# Binding a TNase-like domain with a nanobody: replacements and their predicted effects

The target is the TNase-like domain-containing protein from a Halieaceae bacterium; the binder is a nanobody. Every pose, gain, loss and tie below is a computer estimate, not a laboratory result. Numbering is sequential along each chain.

Target sequence: MGRLLLFTLLLCTLGANAQTVQDGDSIIRGDGVRVRLYGIDAPEKDQPYGREARRVLKQYMPLVAKMKEYDEDRYGRLVVELFTEDNKSINAAMICSGAAWWYEYYAPDRPQFKQCQEDAQRSKRGLWAEEDVVAPWEWRRR

Starting binder sequence: EVQLVESGGGVVQPGGSLRLSCVASRIISNINLMAWYRQTPGNQRDWLATIMPLDYTDYADSVKGRFTVSRDNAKNTVYLQMNSLRPEDTALYYCRDLLNQYWGQGTLVTVSS

Predicted structure:
Amino acid sequence: MGRLLLFTLLLCTLGANAQTVQDGDSIIRGDGVRVRLYGIDAPEKDQPYGREARRVLKQYMPLVAKMKEYDEDRYGRLVVELFTEDNKSINAAMICSGAAWWYEYYAPDRPQFKQCQEDAQRSKRGLWAEEDVVAPWEWRRR
Amino acid sequence: EVQLVESGGGVVQPGGSLRLSCVASRIISNINLMAWYRQTPGNQRDWLATIMPLDYTDYADSVKGRFTVSRDNAKNTVYLQMNSLRPEDTALYYCRDLLNQYWGQGTLVTVSS
């Protein structure tokens, strides 16, 4: 299906086609395409740290230079991994910053994501400094 | 004009320590994505450390455990604490604003007996 790697330069500063960061793992492009970050799950907007996670993704967006596309998810969102010009994963940086969880179910073979989450947890970084940390997939069931 | 000013370089003995500073001008609205590099003559700039949102930091293997990057948002300043310095750490050290792609002019560190 969508196994072809596509590298697209994404310019967040273009006013007429500005992207909107919806939350810590979702973006709406200026053309209306809904985008979901591969293999991560950020706190929901009504969940502790949800607004902070959104802010962190906004801070990373200007660094995006390349994109790897995966298949669409069941909601019709384009699933992607975003990269800097020097090939650093923005998806991994969200986990490493403590702004998102590694979504192991969808990305089980990503050792970088696992290591990022473990490091963020050890450092009590971002969401890991909150009391009673609850995964977003568990939060959604409440 | 000049957006980033490094300072704190100098001459130090092996095993010594130095703290470098990088002051960002007021036109740089935030220092959330900042990095340190170094360069020896005839070589490309080598990445050393990056400080990212929420104080997430990452280091090159060659300096991990010896160097620490930090920031003080009130002073609009990023630091590089360098411990256990070795002669091979001798280089011109640069601060970089990853968001706006600015480089400082560098500060020289010399580690010699």

The site on the target combines a helix carrying V56, Q59, Y60, P62 and L63 with a second helix carrying C96 and S97, flanked by loop residues Y49 and R125. It is largely greasy, with polar groups at its edges. In the starting model, the binder's CDR1 meets it through N32, which hydrogen-bonds to Q59, and L33, which lies against Y60 and L63. CDR2 contributes M52, P53, L54 and Y56, and CDR3 rests L99 on P62. This binder is the first running best.

## D55Y/L99M

May I ask you to tell me whether the D55Y/L99M variant binds the target less or more avidly than the running best?

Prediction: far less avidly, so the running best stays. In CDR2, D55 has only a marginal contact with the target's R125; in CDR3, L99 covers P62. With both replaced, the model finds no placement it trusts. Y55 gives up a negative charge near a positive one, which may hurt, but the two replacements cannot be separated.

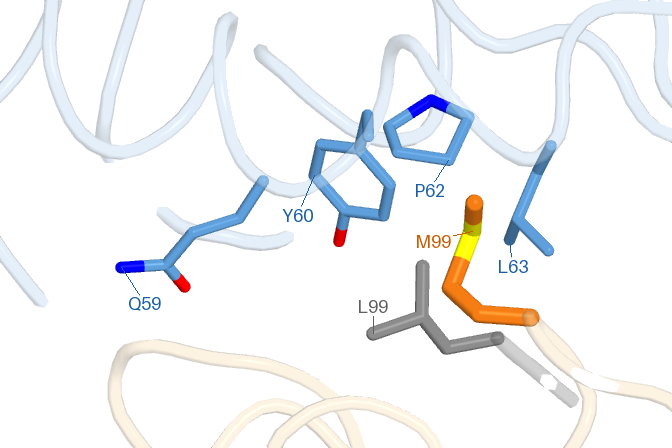
Close-up of L99M laid onto the earlier design's pose, with the old side chain gray, the new one orange, and target residues Q59, Y60, P62 and L63 blue. The close-ups each come from a single predicted structure, whose polar contacts are dashed; only those that persist from model to model count as bonds in the text.

## L33I/M52W

Would you kindly tell me whether the L33I/M52W variant is a gain or a loss for binding, in your view?

Prediction: seemingly a gain, and this candidate becomes the running best. I33 in CDR1 keeps its predecessor's contacts with Y60 and L63. In CDR2, M52 touches only Y60, whereas W52 reaches Y60, L63 and K88. The broad aromatic ring plausibly covers more of this greasy patch, though the gain belongs to the pair.

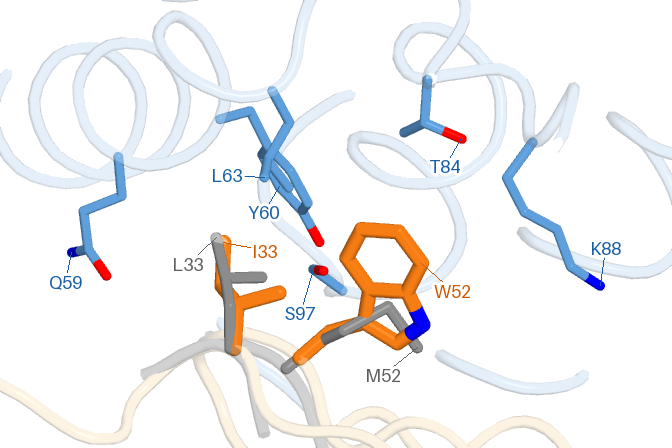
Close-up of L33I and M52W, with target residues Q59, Y60, L63, T84, K88 and S97.

## L54E

Is this binder improved by L54E?

Prediction: it appears so, and E54 is carried forward. L54, in CDR2, rests on the target's Y49, V56 and S97. E54 still touches V56 and S97 but now hydrogen-bonds to Y49, something leucine's side chain cannot do. That polar contact probably helps, even though N32 loses its hydrogen bond to Q59 in the same model.

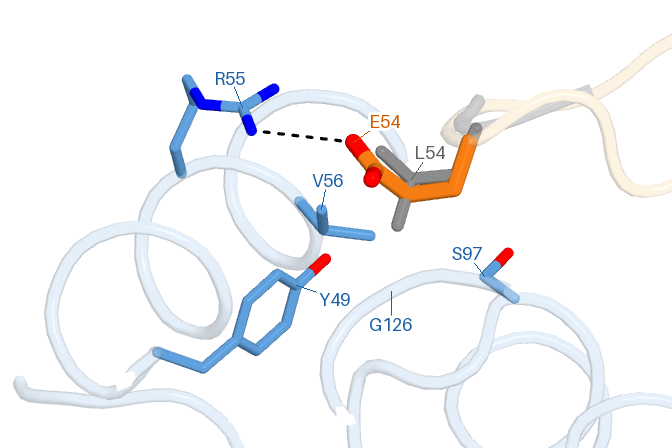
Close-up of L54E, with target residues Y49, R55, V56, S97 and G126.

## I31T/P53L

May I ask you to tell me whether the I31T/P53L variant binds less or more avidly than the running best?

Prediction: about equally avidly, so the running best is kept. Residue 31, in CDR1, has no steady target contact before or after. In CDR2, P53 touches Q59 and Y60, and its backbone hydrogen-bonds to S97. L53 adds V56, but its backbone bond moves to Y60. E54 loses V56 and Y56 loses S97, so gains and losses may roughly cancel.

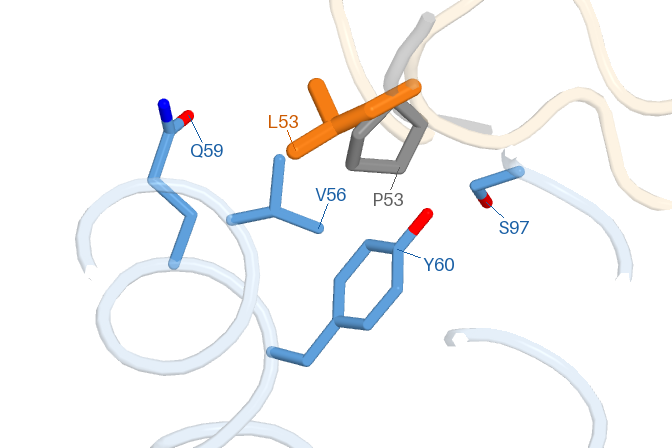
Close-up of P53L, with target residues V56, Q59, Y60 and S97.

## P53L/L98Y

Would you kindly tell me whether the P53L/L98Y variant is a gain or a loss for binding, in your view?

Prediction: seemingly a loss; the running best is unchanged. L53 again adds V56, this time with backbone hydrogen bonds to both Y60 and S97. In CDR3, L98 only grazes L63, while Y98 hydrogen-bonds to the target's D86. On paper these contacts look richer, so they do not explain the decline. P53L came out level beside I31T, which casts some suspicion on L98Y without proving it.

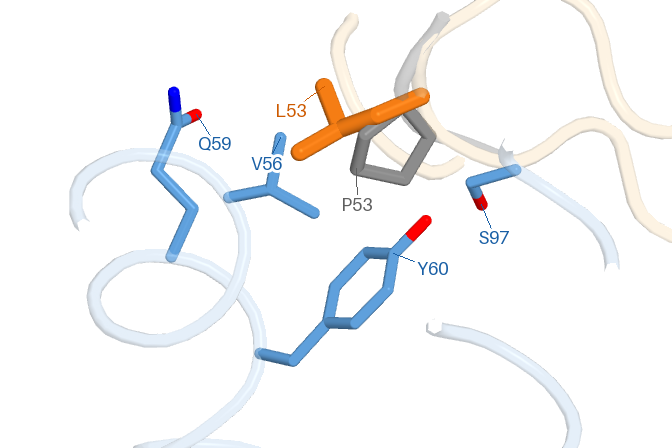
Close-up of P53L in this pairing, with target residues V56, Q59, Y60 and S97.

## W52I/Y56L

Is this binder improved by W52I/Y56L?

Prediction: it appears not; binding worsens greatly, and the running best stays. Both positions lie in CDR2. W52 covers Y60 and L63, and Y56 touches A93, C96, S97 and R125. I52 meets V56 and Y60, while L56 keeps only a contact with V56, in a shifted pose. Losing two aromatic rings likely costs the binder its hold on the second helix, but the blame is shared.

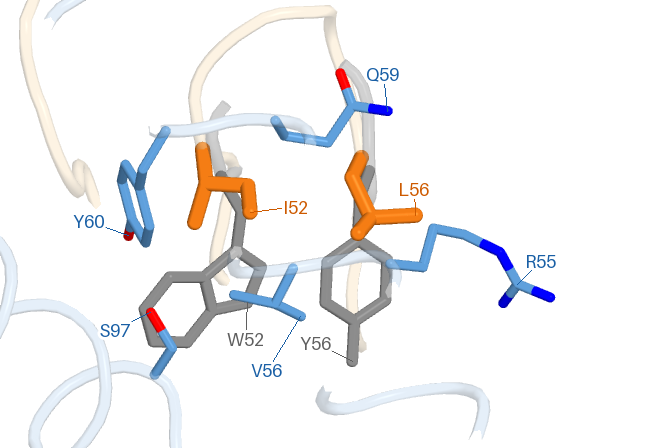
Close-up of W52I and Y56L, with the old binder laid onto the new pose and target residues R55, V56, Q59, Y60 and S97.

## Y56F/L99I

May I ask you to tell me whether the Y56F/L99I variant binds less or more avidly than the running best?

Prediction: far less avidly; the running best holds. F56 keeps A93, C96 and R125 but drops S97, and it lacks tyrosine's polar hydroxyl. I99 in CDR3 still covers P62 and L63. P53 also loses Q59 and its backbone hydrogen bond to S97. These changes point toward a loss, but hardly account for one so large, and neither replacement can be singled out.

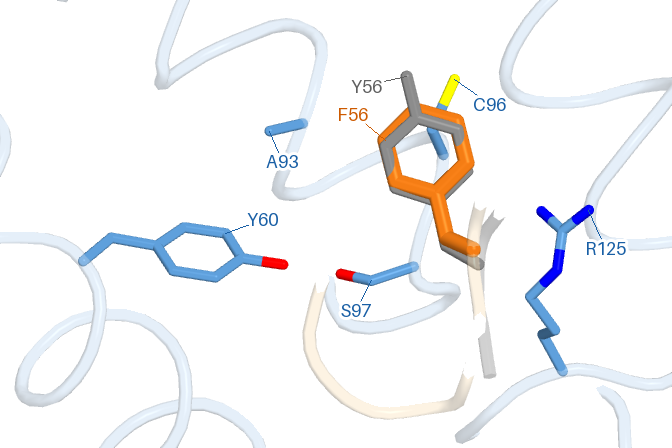
Close-up of Y56F, with target residues Y60, A93, C96, S97 and R125.

## N32D

Would you kindly tell me whether the N32D variant is a gain or a loss for binding, in your view?

Prediction: seemingly a heavy loss, so N32 remains. In the running best, this CDR1 residue has only a slight contact with Q59. With D32, the model commits to no placement. The main chemical change is a new negative charge, which may be poorly tolerated here, but the faint original contact does not explain the scale of the drop.

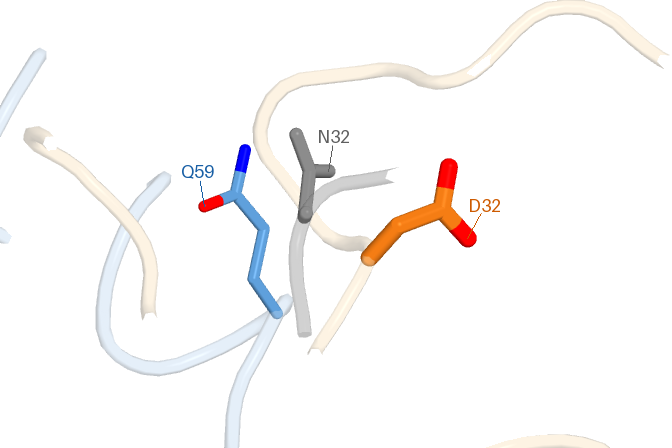
Close-up of N32D laid onto the earlier design's pose, with target residue Q59.

## L99Q

Is this binder improved by L99Q?

Prediction: it appears not; binding worsens, and L99 is retained. L99 in CDR3 sits firmly against P62 and L63. Q99 has only light contact with them and with Q59. A polar side chain is probably a poor match for proline and leucine, and since this replacement stands alone, the loss can be assigned to it.

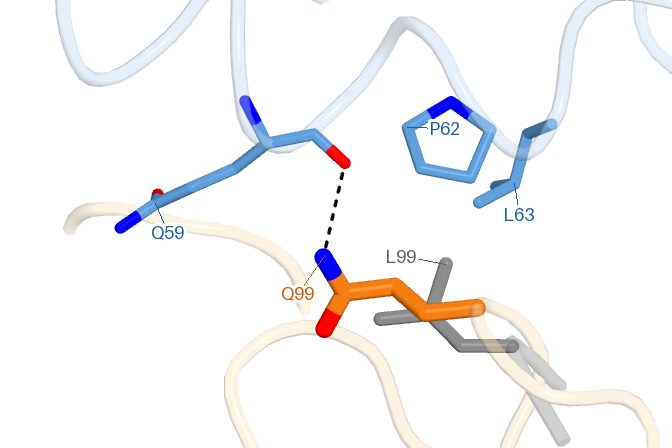
Close-up of L99Q, with target residues Q59, P62 and L63.

## W52V/Y56L

May I ask you to tell me whether the W52V/Y56L variant binds less or more avidly than the running best?

Prediction: far less avidly; the running best stands. V52 retains Y60 but gives up L63, and L56 exchanges A93, C96, S97 and R125 for V56 and Q59. The pose shifts again. As with W52I/Y56L, small aliphatic side chains seem unable to replace the two aromatics, though neither position is tested separately.

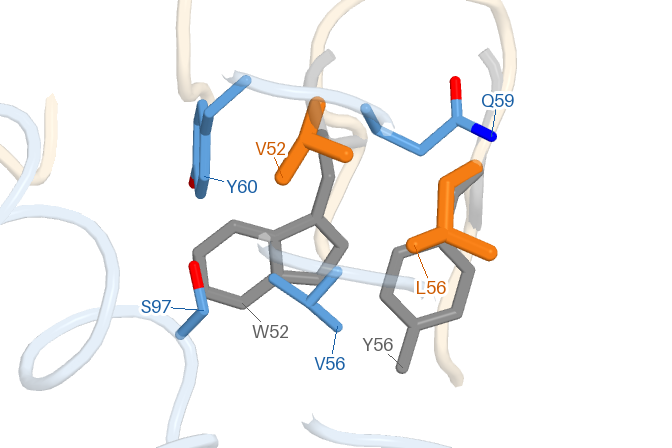
Close-up of W52V and Y56L, with the old binder laid onto the new pose and target residues V56, Q59, Y60 and S97.

## E54I/L99W

Would you kindly tell me whether the E54I/L99W variant is a gain or a loss for binding, in your view?

Prediction: seemingly a severe loss; nothing is carried forward. E54 hydrogen-bonds to Y49 and touches V56 and S97, while L99 covers P62 and L63. The model offers no dependable pose for the pair. I54 cannot make the side-chain hydrogen bond and W99 is much bulkier, so either could contribute.

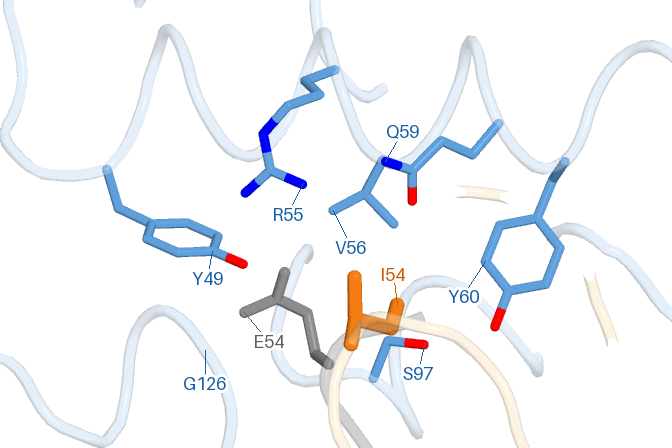
Close-up of E54I laid onto the earlier design's pose, with target residues Y49, R55, V56, Q59, Y60, S97 and G126.

## P53W

Is this binder improved by P53W?

Prediction: it appears not; binding worsens, and P53 stays. W53 touches V56 as well as Q59 and Y60, but its backbone hydrogen bond passes from S97 to Y60. Meanwhile E54 loses V56 and S97, and Y56 loses S97. The large ring possibly gains its own contact at its CDR2 neighbors' expense.

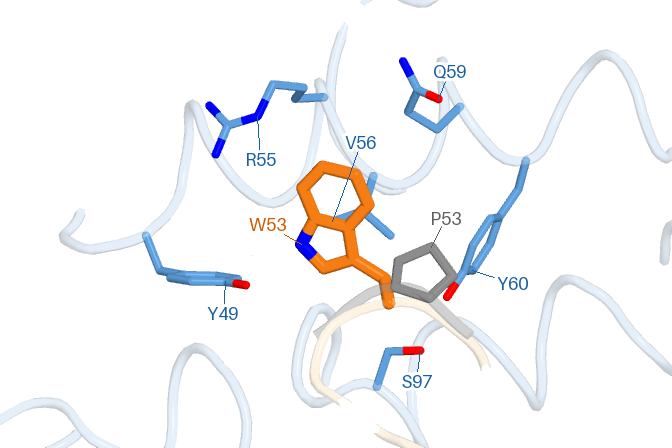
Close-up of P53W, with target residues Y49, R55, V56, Q59, Y60 and S97.

## E54R/L98I

May I ask you to tell me whether the E54R/L98I variant binds less or more avidly than the running best?

Prediction: far less avidly; the running best is kept. R54 reverses the charge of a residue that bonds to Y49 and touches V56 and S97; I98 replaces a leucine that only grazes L63. No reliable pose emerges. A positive charge near the target's R125 may be unwelcome, but the pairing leaves this unproven.

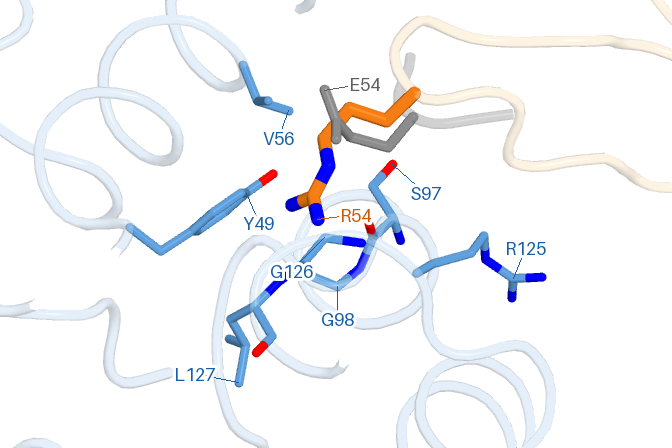
Close-up of E54R laid onto the earlier design's pose, with target residues Y49, V56, S97, G98, R125, G126 and L127.

## I33W

Would you kindly tell me whether the I33W variant is a gain or a loss for binding, in your view?

Prediction: seemingly a large loss, so I33 remains. I33 in CDR1 rests on L63; W33 touches Q59, Y60 and L63. Yet P53's backbone loses its hydrogen bond to S97, and E54 loses contact with S97 too. The extra bulk may disturb how CDR2 sits, outweighing the local gain.

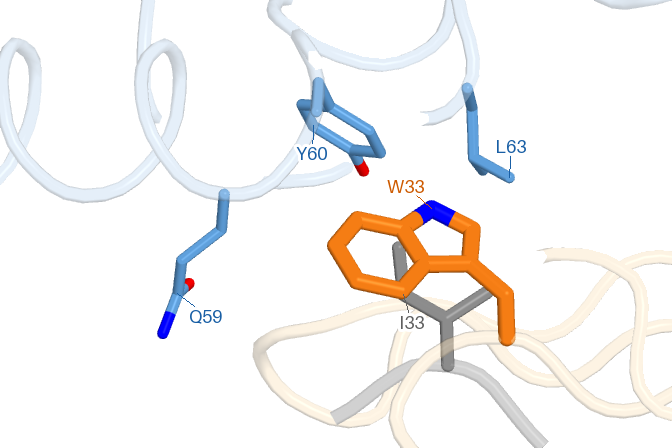
Close-up of I33W, with target residues Q59, Y60 and L63.

## P53I/L99F

Is this binder improved by P53I/L99F?

Prediction: it appears so, and both replacements enter the running best. I53 adds V56 to Q59 and Y60, and its backbone hydrogen-bonds to both Y60 and S97. F99 touches Q59 and P62 but gives up L63. N32 regains its hydrogen bond to Q59, while E54 loses V56 and Y56 loses S97. Two larger greasy side chains plausibly suit this surface, with the credit shared.

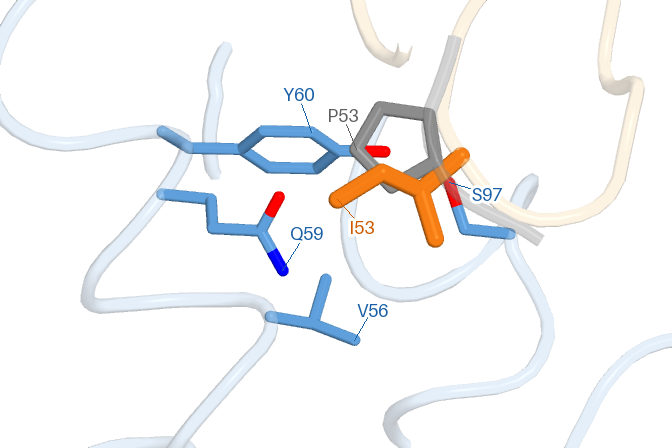
Close-up of P53I, with target residues V56, Q59, Y60 and S97.

## E54F

May I ask you to tell me whether the E54F variant binds less or more avidly than the running best?

Prediction: about equally avidly, so E54 stays. E54 hydrogen-bonds to Y49 and touches S97, R125 and G126. F54 keeps the last three and adds V56, but loses the bond to Y49. W52 also loses K88, and I53's backbone loses S97. Greasy contact may roughly compensate for the lost polar one.

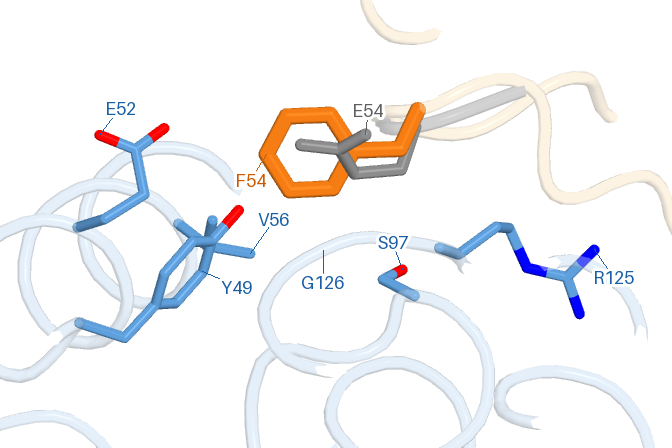
Close-up of E54F, with target residues Y49, E52, V56, S97, R125 and G126.

## The overall best

The best design carries L33I, M52W, P53I, L54E and L99F, and its predicted binding is far better than the start's.

Final binder sequence: EVQLVESGGGVVQPGGSLRLSCVASRIISNINIMAWYRQTPGNQRDWLATIWIEDYTDYADSVKGRFTVSRDNAKNTVYLQMNSLRPEDTALYYCRDLFNQYWGQGTLVTVSS

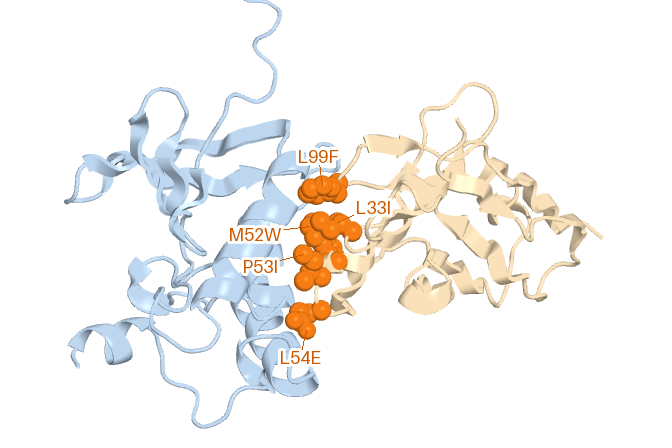
The whole final complex, with the target pale blue, the binder pale orange, and side chains that differ from the start shown as orange spheres.

## What this target wants from a binder

The predictions favor a broad, mostly greasy CDR2 surface with a few polar contacts. At position 52, tryptophan spans Y60, L63, K88, I90 and A93 in the final model; isoleucine and valine fare badly, though only alongside Y56L. Tyrosine is the safest choice at 56, where leucine and phenylalanine appear only in losing pairs.

At 53, isoleucine belongs to a winning pair, leucine gives mixed results, and tryptophan alone is worse. Medium greasy bulk therefore looks preferable to a large ring. At 54, glutamate improves on leucine, yet phenylalanine matches glutamate, so a charge is helpful but not essential. Arginine and isoleucine there remain doubtful, since each was paired.

In CDR1, the predictions favor keeping N32 uncharged and I33 modest in size: aspartate and tryptophan, each tried alone, bring large losses. In CDR3, position 99 wants a greasy side chain against P62. Glutamine alone weakens the prediction, and phenylalanine succeeds as part of a pair, but methionine, isoleucine and tryptophan all sit in failed pairs, so greasiness alone is no guarantee.

The final model also pairs the binder's D58 with the target's K88, and its R96 with E85. Neither binder residue is varied here, but opposite charges make both sensible to preserve.